# Nanobody mutations against a Bacteroidales PqqD family protein

The target was a PqqD family protein from Bacteroidales: MRIKDGFELREICGEHVILSHGMDNIDFSKIISLNETAAFLWKEAVGKEEISEEELTATLLEAYEVDEETARKDVAQVLAKWREIGLLA

The starting nanobody, numbered sequentially along its chain, was: EVQLVESGGGVVQPGGSLRLSCAASGFTDPSSPMYWYRQAAGIERELIASINSNGRTEYADSVKGRFTISRDNSENTMYLQMNSLRAEDTGLYYCVKDDPIDPSLNIYIGVWGQGTLVTVSS

The predicted pose of the binder on its target:
Amino acid sequence: MRIKDGFELREICGEHVILSHGMDNIDFSKIISLNETAAFLWKEAVGKEEISEEELTATLLEAYEVDEETARKDVAQVLAKWREIGLLA
Amino acid sequence: EVQLVESGGGVVQPGGSLRLSCAASGFTDPSSPMYWYRQAAGIERELIASINSNGRTEYADSVKGRFTISRDNSENTMYLQMNSLRAEDTGLYYCVKDDPIDPSLNIYIGVWGQGTLVTVSS
Repeated sequence: MRIKDGFELREICGEHVILSHGMDNIDFSKIISLNETAAFLWKEAVGKEEISEEELTATLLEAYEVDEETARKDVAQVLAKWREIGLLA
Repeated sequence: EVQLVESGGGVVQPGGSLRLSCAASGFTDPSSPMYWYRQAAGIERELIASINSNGRTEYADSVKGRFTISRDNSENTMYLQMNSLRAEDTGLYYCVKDDPIDPSLNIYIGVWGQGTLVTVSS
């Protein structure tokens, strides 16, 4: 799985917002706000040809004071939601 | 059911003013961020103004100093005051408001209105 082309994370009014762009992008109308953790995961995952839950979990553990069980759950939940709302290919 | 209805568009001469309104209904978070986008023919949609839950605003350089976004949470309405209008401001203006889609992950998705047309011509 990978993040679809045509989505860009920006900071708008102090918040993390995914914007879609491109005249031919079917998802060009999407605007998605992310919390700090989800934005961190997006930055680590964007541009990868294959997203690894284990790699994202490890990166989250290095950046934040969380236990492994919580980090794995958070990564899995975020990726599941991104798939549900059409951000992943 | 969430709904946004824009109004206030019309035909105006260069240098003129218009005030757009966006009435929101059905949203569970009345203070969630709201946005104005515009789209001219043959161009992708442009984010021109934003207002967050704390009232902080941001503008695209193309409209800064001429347009003012505001909101009245008691009326569930957002406004765009457009002054010193130019021909390049012609387009379809969309209201967008964040709606929570996952309370446990604090994720919002923007809901779009149908748009209101602004034409600036002499």

All structures and binding effects described here were computed, not measured.

## The CDR loops

Design 1 introduced E58H/D98T/D102W/L105H into CDR2 and CDR3, removing three acidic side chains. The starting nanobody, which served as the template, had no reliable placement on the target, so its residues had no assignable contacts. The predicted verdict was detrimental. The variant could not be placed reliably either.

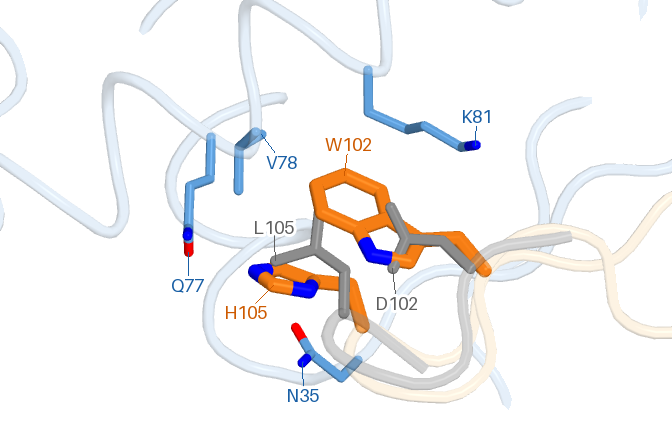
L105H and D102W are shown near target Asn35, Gln77, Val78 and Lys81, with old side chains gray, new ones orange and target residues blue. Dashes in these pictures mark polar contacts in a single prediction; some don't hold up in repeat predictions, and the text doesn't count them.

Design 2, S50W/R56Y/L105V, put two aromatic residues in CDR2 and shortened a CDR3 leucine. In the prediction, it seemed to hurt binding. No dependable interface emerged to explain why.

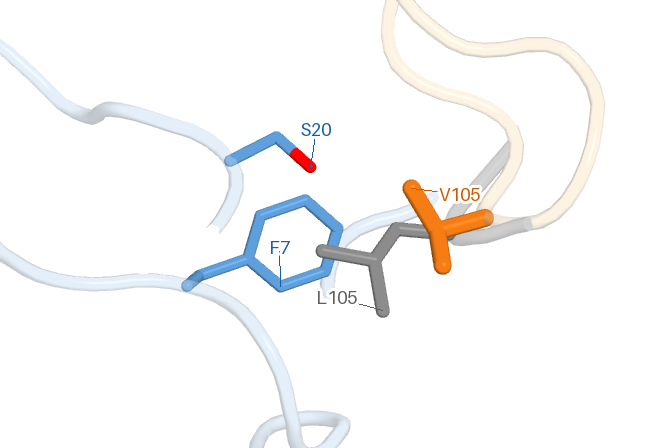
L105V is shown with target Phe7 and Ser20, the old binder overlaid on the new pose.

Design 3 shortened a polar CDR3 side chain with N106S. The model expected binding to fall. The loss belonged to this mutation alone, but the uncertain placement left its cause unknown.

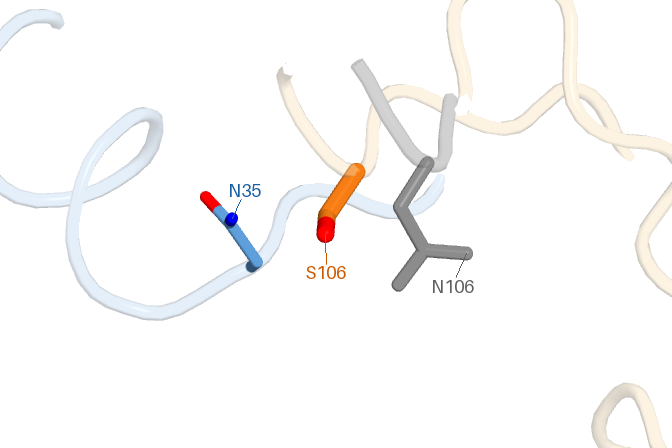
N106S is shown beside target Asn35.

Design 4, T57N/Y108D/I109T, exchanged a polar CDR2 residue and made two CDR3 positions smaller and more polar. The computed verdict was unfavorable, and the nanobody's position remained unresolved.

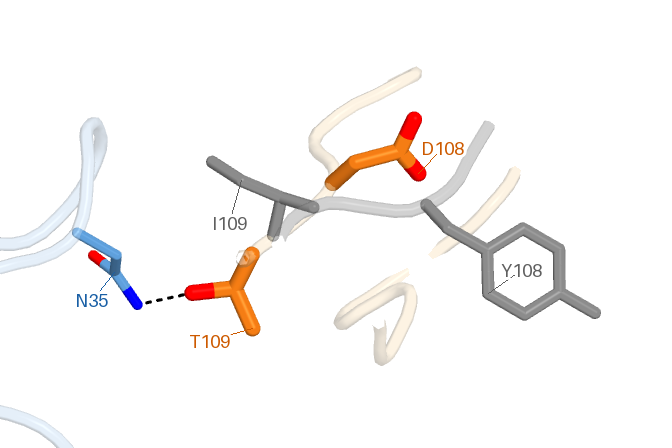
I109T and Y108D are shown with target Asn35, the old binder overlaid on the new pose.

Design 5, T57Y/E58I/N106T/G110W, added hydrophobic bulk to CDR2 and CDR3. It appeared to weaken predicted binding, again without trustworthy contacts to interpret.

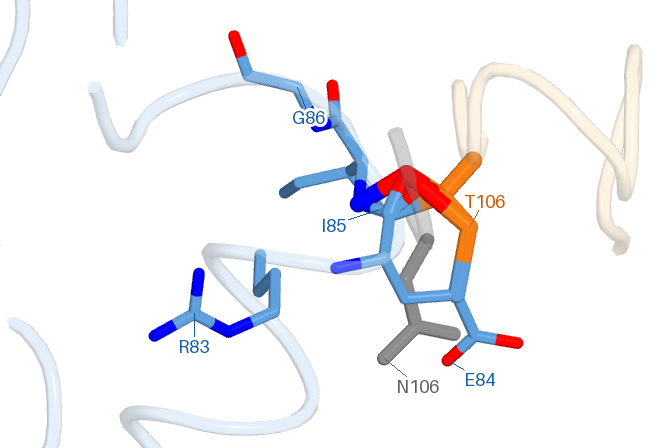
N106T is shown with target Arg83, Glu84, Ile85 and Gly86, the old binder overlaid on the new pose.

Design 6, R56G/D98Y/I101L, removed a charge from each of CDR2 and CDR3 and reshaped an aliphatic CDR3 residue. Binding was expected to decline. The model still offered no convincing complex.

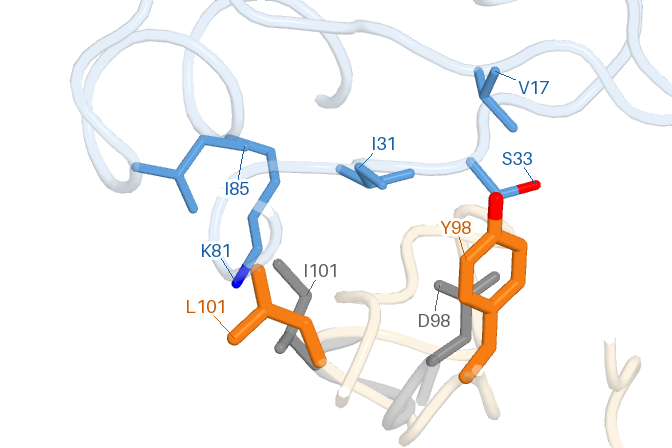
D98Y and I101L are shown with target Val17, Ile31, Ser33, Lys81 and Ile85.

Design 7, P33Y/R56Y/T57V, placed tyrosines in CDR1 and CDR2 and replaced a CDR2 threonine with valine. The model judged it detrimental. Its orientation was too uncertain to suggest a reason.

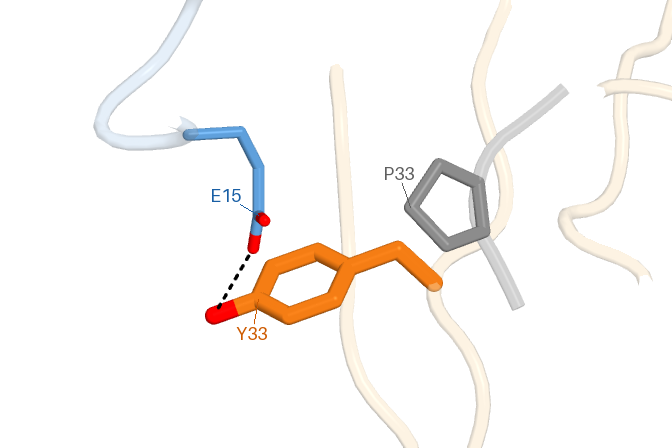
P33Y is shown beside target Glu15.

Design 8, S53G/R56S/I107L, trimmed two CDR2 side chains and moved the branch point of one in CDR3. It seemed neutral for predicted binding and also lacked a settled placement. The starting nanobody remained the template.

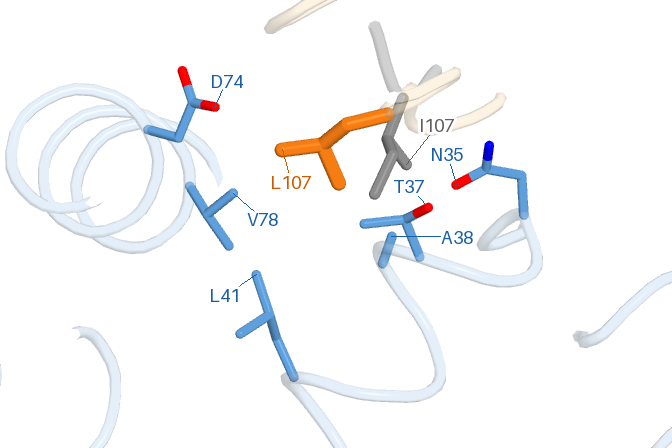
I107L is shown with target Asn35, Thr37, Ala38, Leu41, Asp74 and Val78, the old binder overlaid on the new pose.

Design 9, P33A/D99E/N106D, replaced a CDR1 proline, lengthened one CDR3 acid and added another, all at positions without assignable contacts. The model expected binding to rise sharply, and this design became the template.

A defined interface now appeared. Binder Ala33 grazed target Glu15, binder Asp106 lightly touched target Ser33, Leu34 and Asn35, and binder Glu99 made no consistent contact. Such faint contacts did not explain the gain. Altered loop conformations may have contributed, but no mutation could be credited individually.

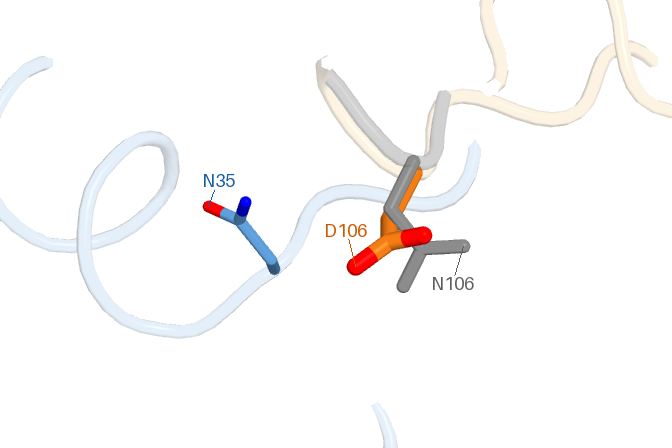
N106D is shown beside target Asn35.

## The target's strands and the helix at Lys81

Design 10 carried A33P/S53G/I107L. In the template, binder Ala33 grazed target Glu15, binder Ser53 had no regular partner, and binder Ile107 rested against target Lys81. The predicted effect was inconsequential, and the template was kept.

The restored proline still brushed target Glu15, the glycine made no stable contact, and the leucine lay against target Ile32 and Lys81. This suggested that the preceding gain had not required alanine at binder position 33, although the reversion was not tested alone.

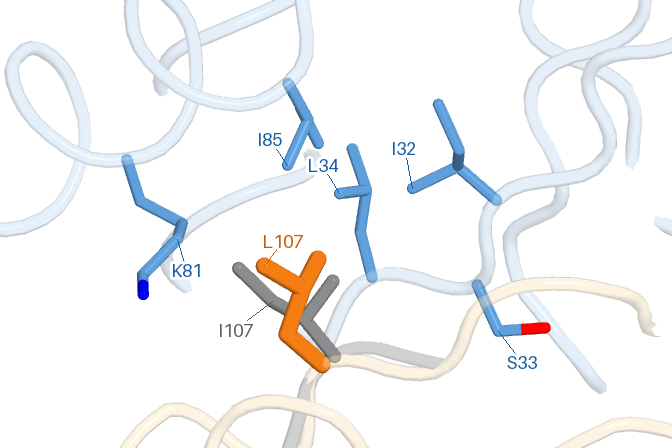
I107L is shown with target Ile32, Ser33, Leu34, Lys81 and Ile85.

Design 11 carried Y35F/I101M/D102E/I107L. Binder Tyr35 in CDR1 had packed against target Ile31, and binder Ile101 against target Ile85. Binder Asp102 and Ile107 both met target Lys81, the aspartate forming a salt bridge. The set seemed to hurt predicted binding severely.

The nanobody could no longer be placed with confidence. Each mutation was conservative, so the interface may have depended on exact side-chain shape and reach. I107L had been tolerated in design 10, which cast more suspicion on the other three without distinguishing among them.

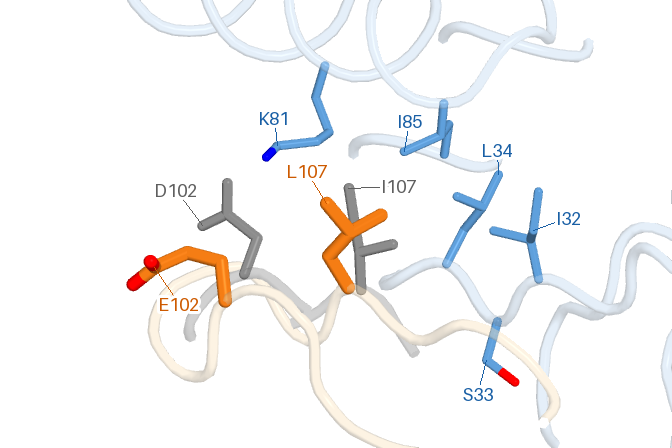
I107L and D102E are shown with target Ile32, Ser33, Leu34, Lys81 and Ile85, the variant overlaid on the earlier design's pose.

Design 12 made the single CDR3 mutation D98L. Binder Asp98 had hydrogen-bonded to target Ser33 while lying close to the like charge of target Glu15. Binding was expected to rise substantially, and the design became the template.

The leucine only skimmed target Glu15, Ile31 and Ser33. The gain therefore probably owed less to packing than to relief of charge repulsion, which apparently outweighed the lost hydrogen bond. D98T and D98Y had also removed this charge, in the unfavorable designs 1 and 6, but alongside other mutations and on a template with no defined interface. Whether any uncharged residue would serve remained open.

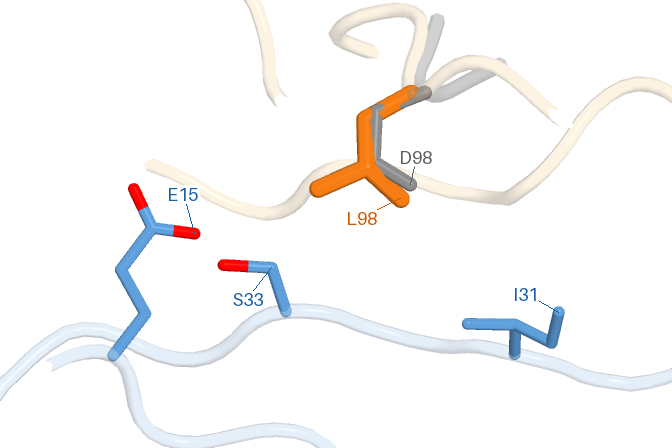
D98L is shown with target Glu15, Ile31 and Ser33.

Design 13 tested I107L alone, where the isoleucine had leaned on target Lys81. The computed verdict was neutral, and the template stood. Leucine kept that contact, plausibly because either isomer could cover the hydrocarbon stem of the lysine. Binder Ser104 also gained a hydrogen bond to target Gln77, without evident benefit.

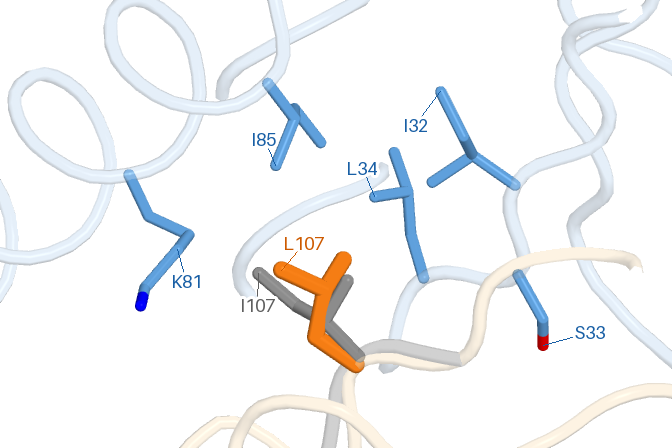
I107L is shown among target Ile32, Ser33, Leu34, Lys81 and Ile85.

Design 14 carried A33K/Y35I/D102T/Y108T. Binder Ala33 had grazed target Glu15, and binder Tyr35 had lightly touched target Ile12, Glu15, Val17 and Ile31. Binder Asp102 held the salt bridge to target Lys81, and binder Tyr108 shared a backbone hydrogen bond with target Ser33. In the model, the combination appeared to damage binding badly.

The nanobody shifted to a different pose, in which neither new CDR1 residue kept a stable contact, so the added lysine did not pair with target Glu15. Binder Thr102 lay against target Asp74 and Gln77, while the backbone of binder Thr108 bonded to target Asn35. Loss of the salt bridge and the original backbone pairing was a plausible cause, though no single mutation could be blamed.

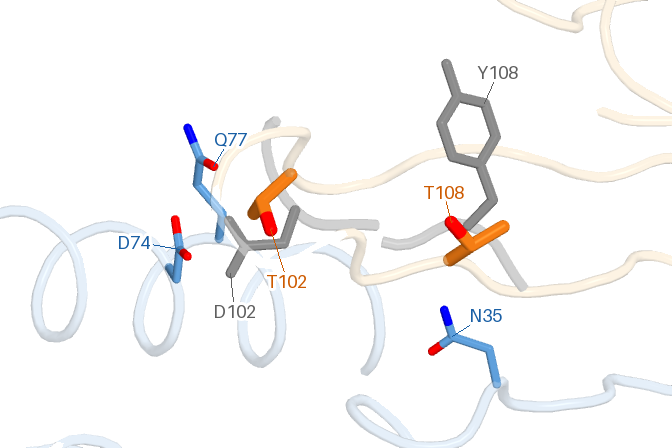
Y108T and D102T are shown with target Asn35, Asp74 and Gln77, the old binder overlaid on the new pose.

## The target's Cys13 loop, CDR3 and the interface margins

Design 15 carried N52Y/E58F/D102Y/D106S. In CDR2, Asn52 and Glu58 had both packed against target Cys13 and hydrogen-bonded to its backbone, with the glutamate also meeting target Ile12. In CDR3, Asp102 paired with target Lys81 and Asp106 rested on target Asn35. The predicted verdict was strongly detrimental.

No reliable complex remained. The aromatic rings probably could not reproduce the hydrogen bonds and charge pairing of the smaller polar residues, but their effects were not separated from one another or from D106S.

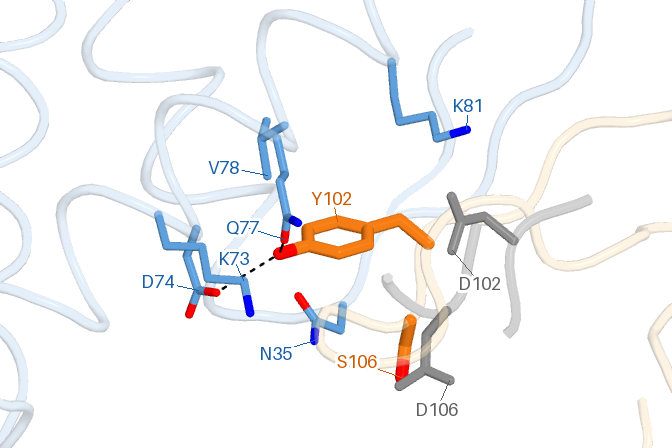
D102Y and D106S are shown with target Asn35, Lys73, Asp74, Gln77, Val78 and Lys81.

Design 16 applied S104G to a CDR3 serine that had no persistent target contact in the template. It seemed binding-neutral in the prediction and was not adopted. Glycine likewise found no partner, consistent with a side chain that contributed little in this template.

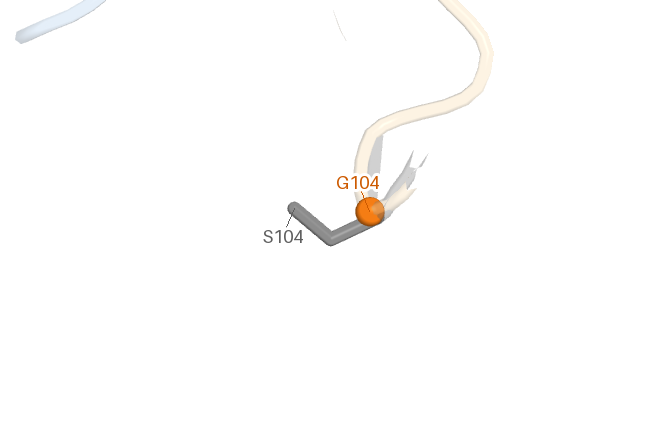
S104G is shown, with no target residue near enough to draw.

Design 17 carried S31T/N54G/I107L. Ser31 in CDR1 and Asn54 in CDR2 had no lasting contacts, while binder Ile107 met target Lys81. The model expected binding to hold, and the template was unchanged. The threonine and glycine stayed unengaged and the leucine preserved the lysine contact, which likely explained the tolerance.

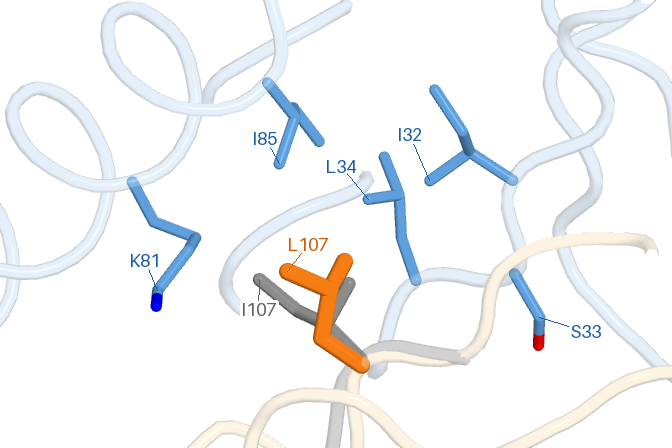
I107L is shown near target Ile32, Ser33, Leu34, Lys81 and Ile85.

Design 18, I107Q, put a polar amide in place of the isoleucine lying against target Lys81. The model judged it highly detrimental.

The glutamine packed against target Leu34 instead of the lysine. Since isoleucine and leucine were both accepted here, the site appeared to need an aliphatic side chain. An amide is costly to remove from water unless it finds hydrogen-bond partners, and none was evident.

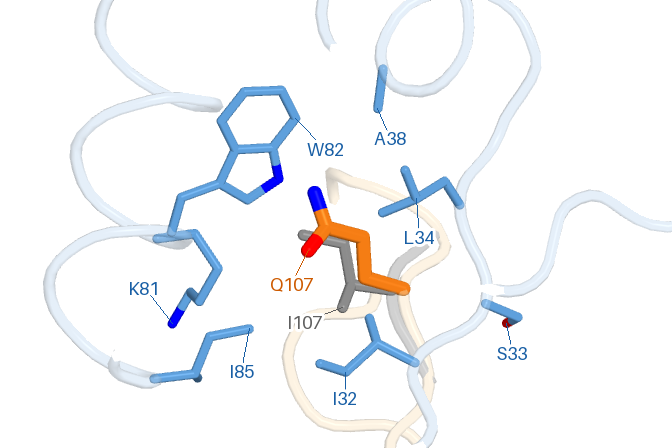
I107Q is shown with target Ile32, Ser33, Leu34, Ala38, Lys81, Trp82 and Ile85.

Design 19 carried S31T/S53G/P100L/I107L, spanning all three CDRs. Of the replaced residues, only Ile107 had consistently touched the target, at Lys81. The set seemed to help predicted binding, and the design became the template.

Binder Leu107 retained that contact, while the other three new residues had no stable partners. Elsewhere, binder Ser104 gained a hydrogen bond to target Gln77, and binder Tyr108 gained packing against target Ser33. The same hydrogen bond had appeared in the neutral design 13, so it was unlikely to suffice alone. P100L, the only mutation not already seen in a neutral design, may have let CDR3 settle more closely, but it was never isolated.

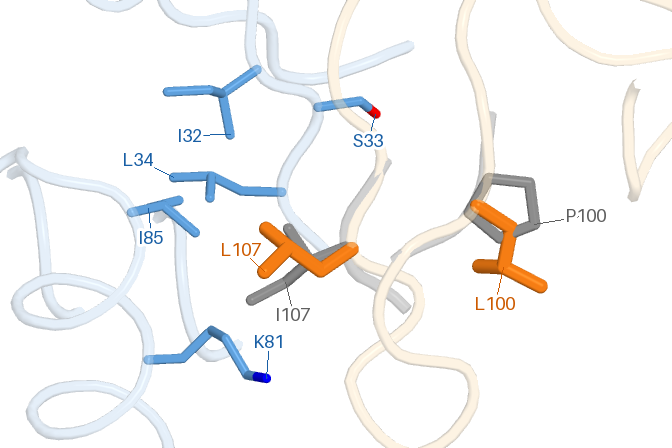
I107L and P100L are shown with target Ile32, Ser33, Leu34, Lys81 and Ile85.

## The whole interface

Design 19 was the best overall, with a confidently modelled interface and far better predicted binding than the starting nanobody. It combined P33A/D99E/N106D, D98L and S31T/S53G/P100L/I107L.

Its sequence was: EVQLVESGGGVVQPGGSLRLSCAASGFTDPTSAMYWYRQAAGIERELIASINGNGRTEYADSVKGRFTISRDNSENTMYLQMNSLRAEDTGLYYCVKLELIDPSLDLYIGVWGQGTLVTVSS

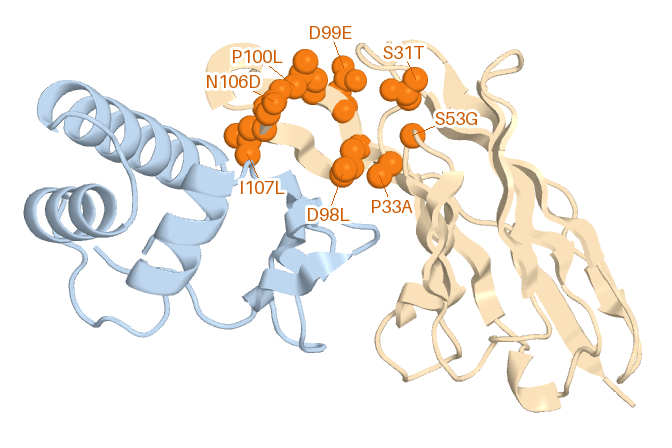
The final complex is shown with the target pale blue, the binder pale orange and side chains that differ from the start as orange spheres.

The predictions favored a binder whose CDR3 ran along a target strand and also engaged the helix at Lys81. Binder Tyr108 and Gly110 paired backbone to backbone with target Ser33 and Ile31, respectively, while binder Tyr37, Val96 and Trp112 gave target Ile31 hydrophobic cover. Binder Leu105 packed against target Gln77 and Lys81 and made a backbone hydrogen bond to target Asn35. In CDR2, Asn52, Arg56 and Glu58 gathered around target Cys13, and framework Glu44 and Arg45 met target Met23 and Phe28. None of these binder positions was mutated alone, so their roles rested mainly on the modelled structure.

The clearest predicted preferences were leucine over aspartate at binder position 98, near target Glu15, and isoleucine or leucine over glutamine at binder position 107, against target Lys81. With less certainty, the predictions favored keeping the binder's Asp102 for its salt bridge, Asn52 and Glu58 for their hydrogen bonds, and Tyr35, Asp106 and Tyr108. Binder positions 31, 53, 54 and 104 tolerated small changes. The predictions argued against an acid facing target Glu15, a polar replacement for the aliphatic residue on target Lys81, and sets of mutations, even conservative ones, that disturbed several established contacts at once.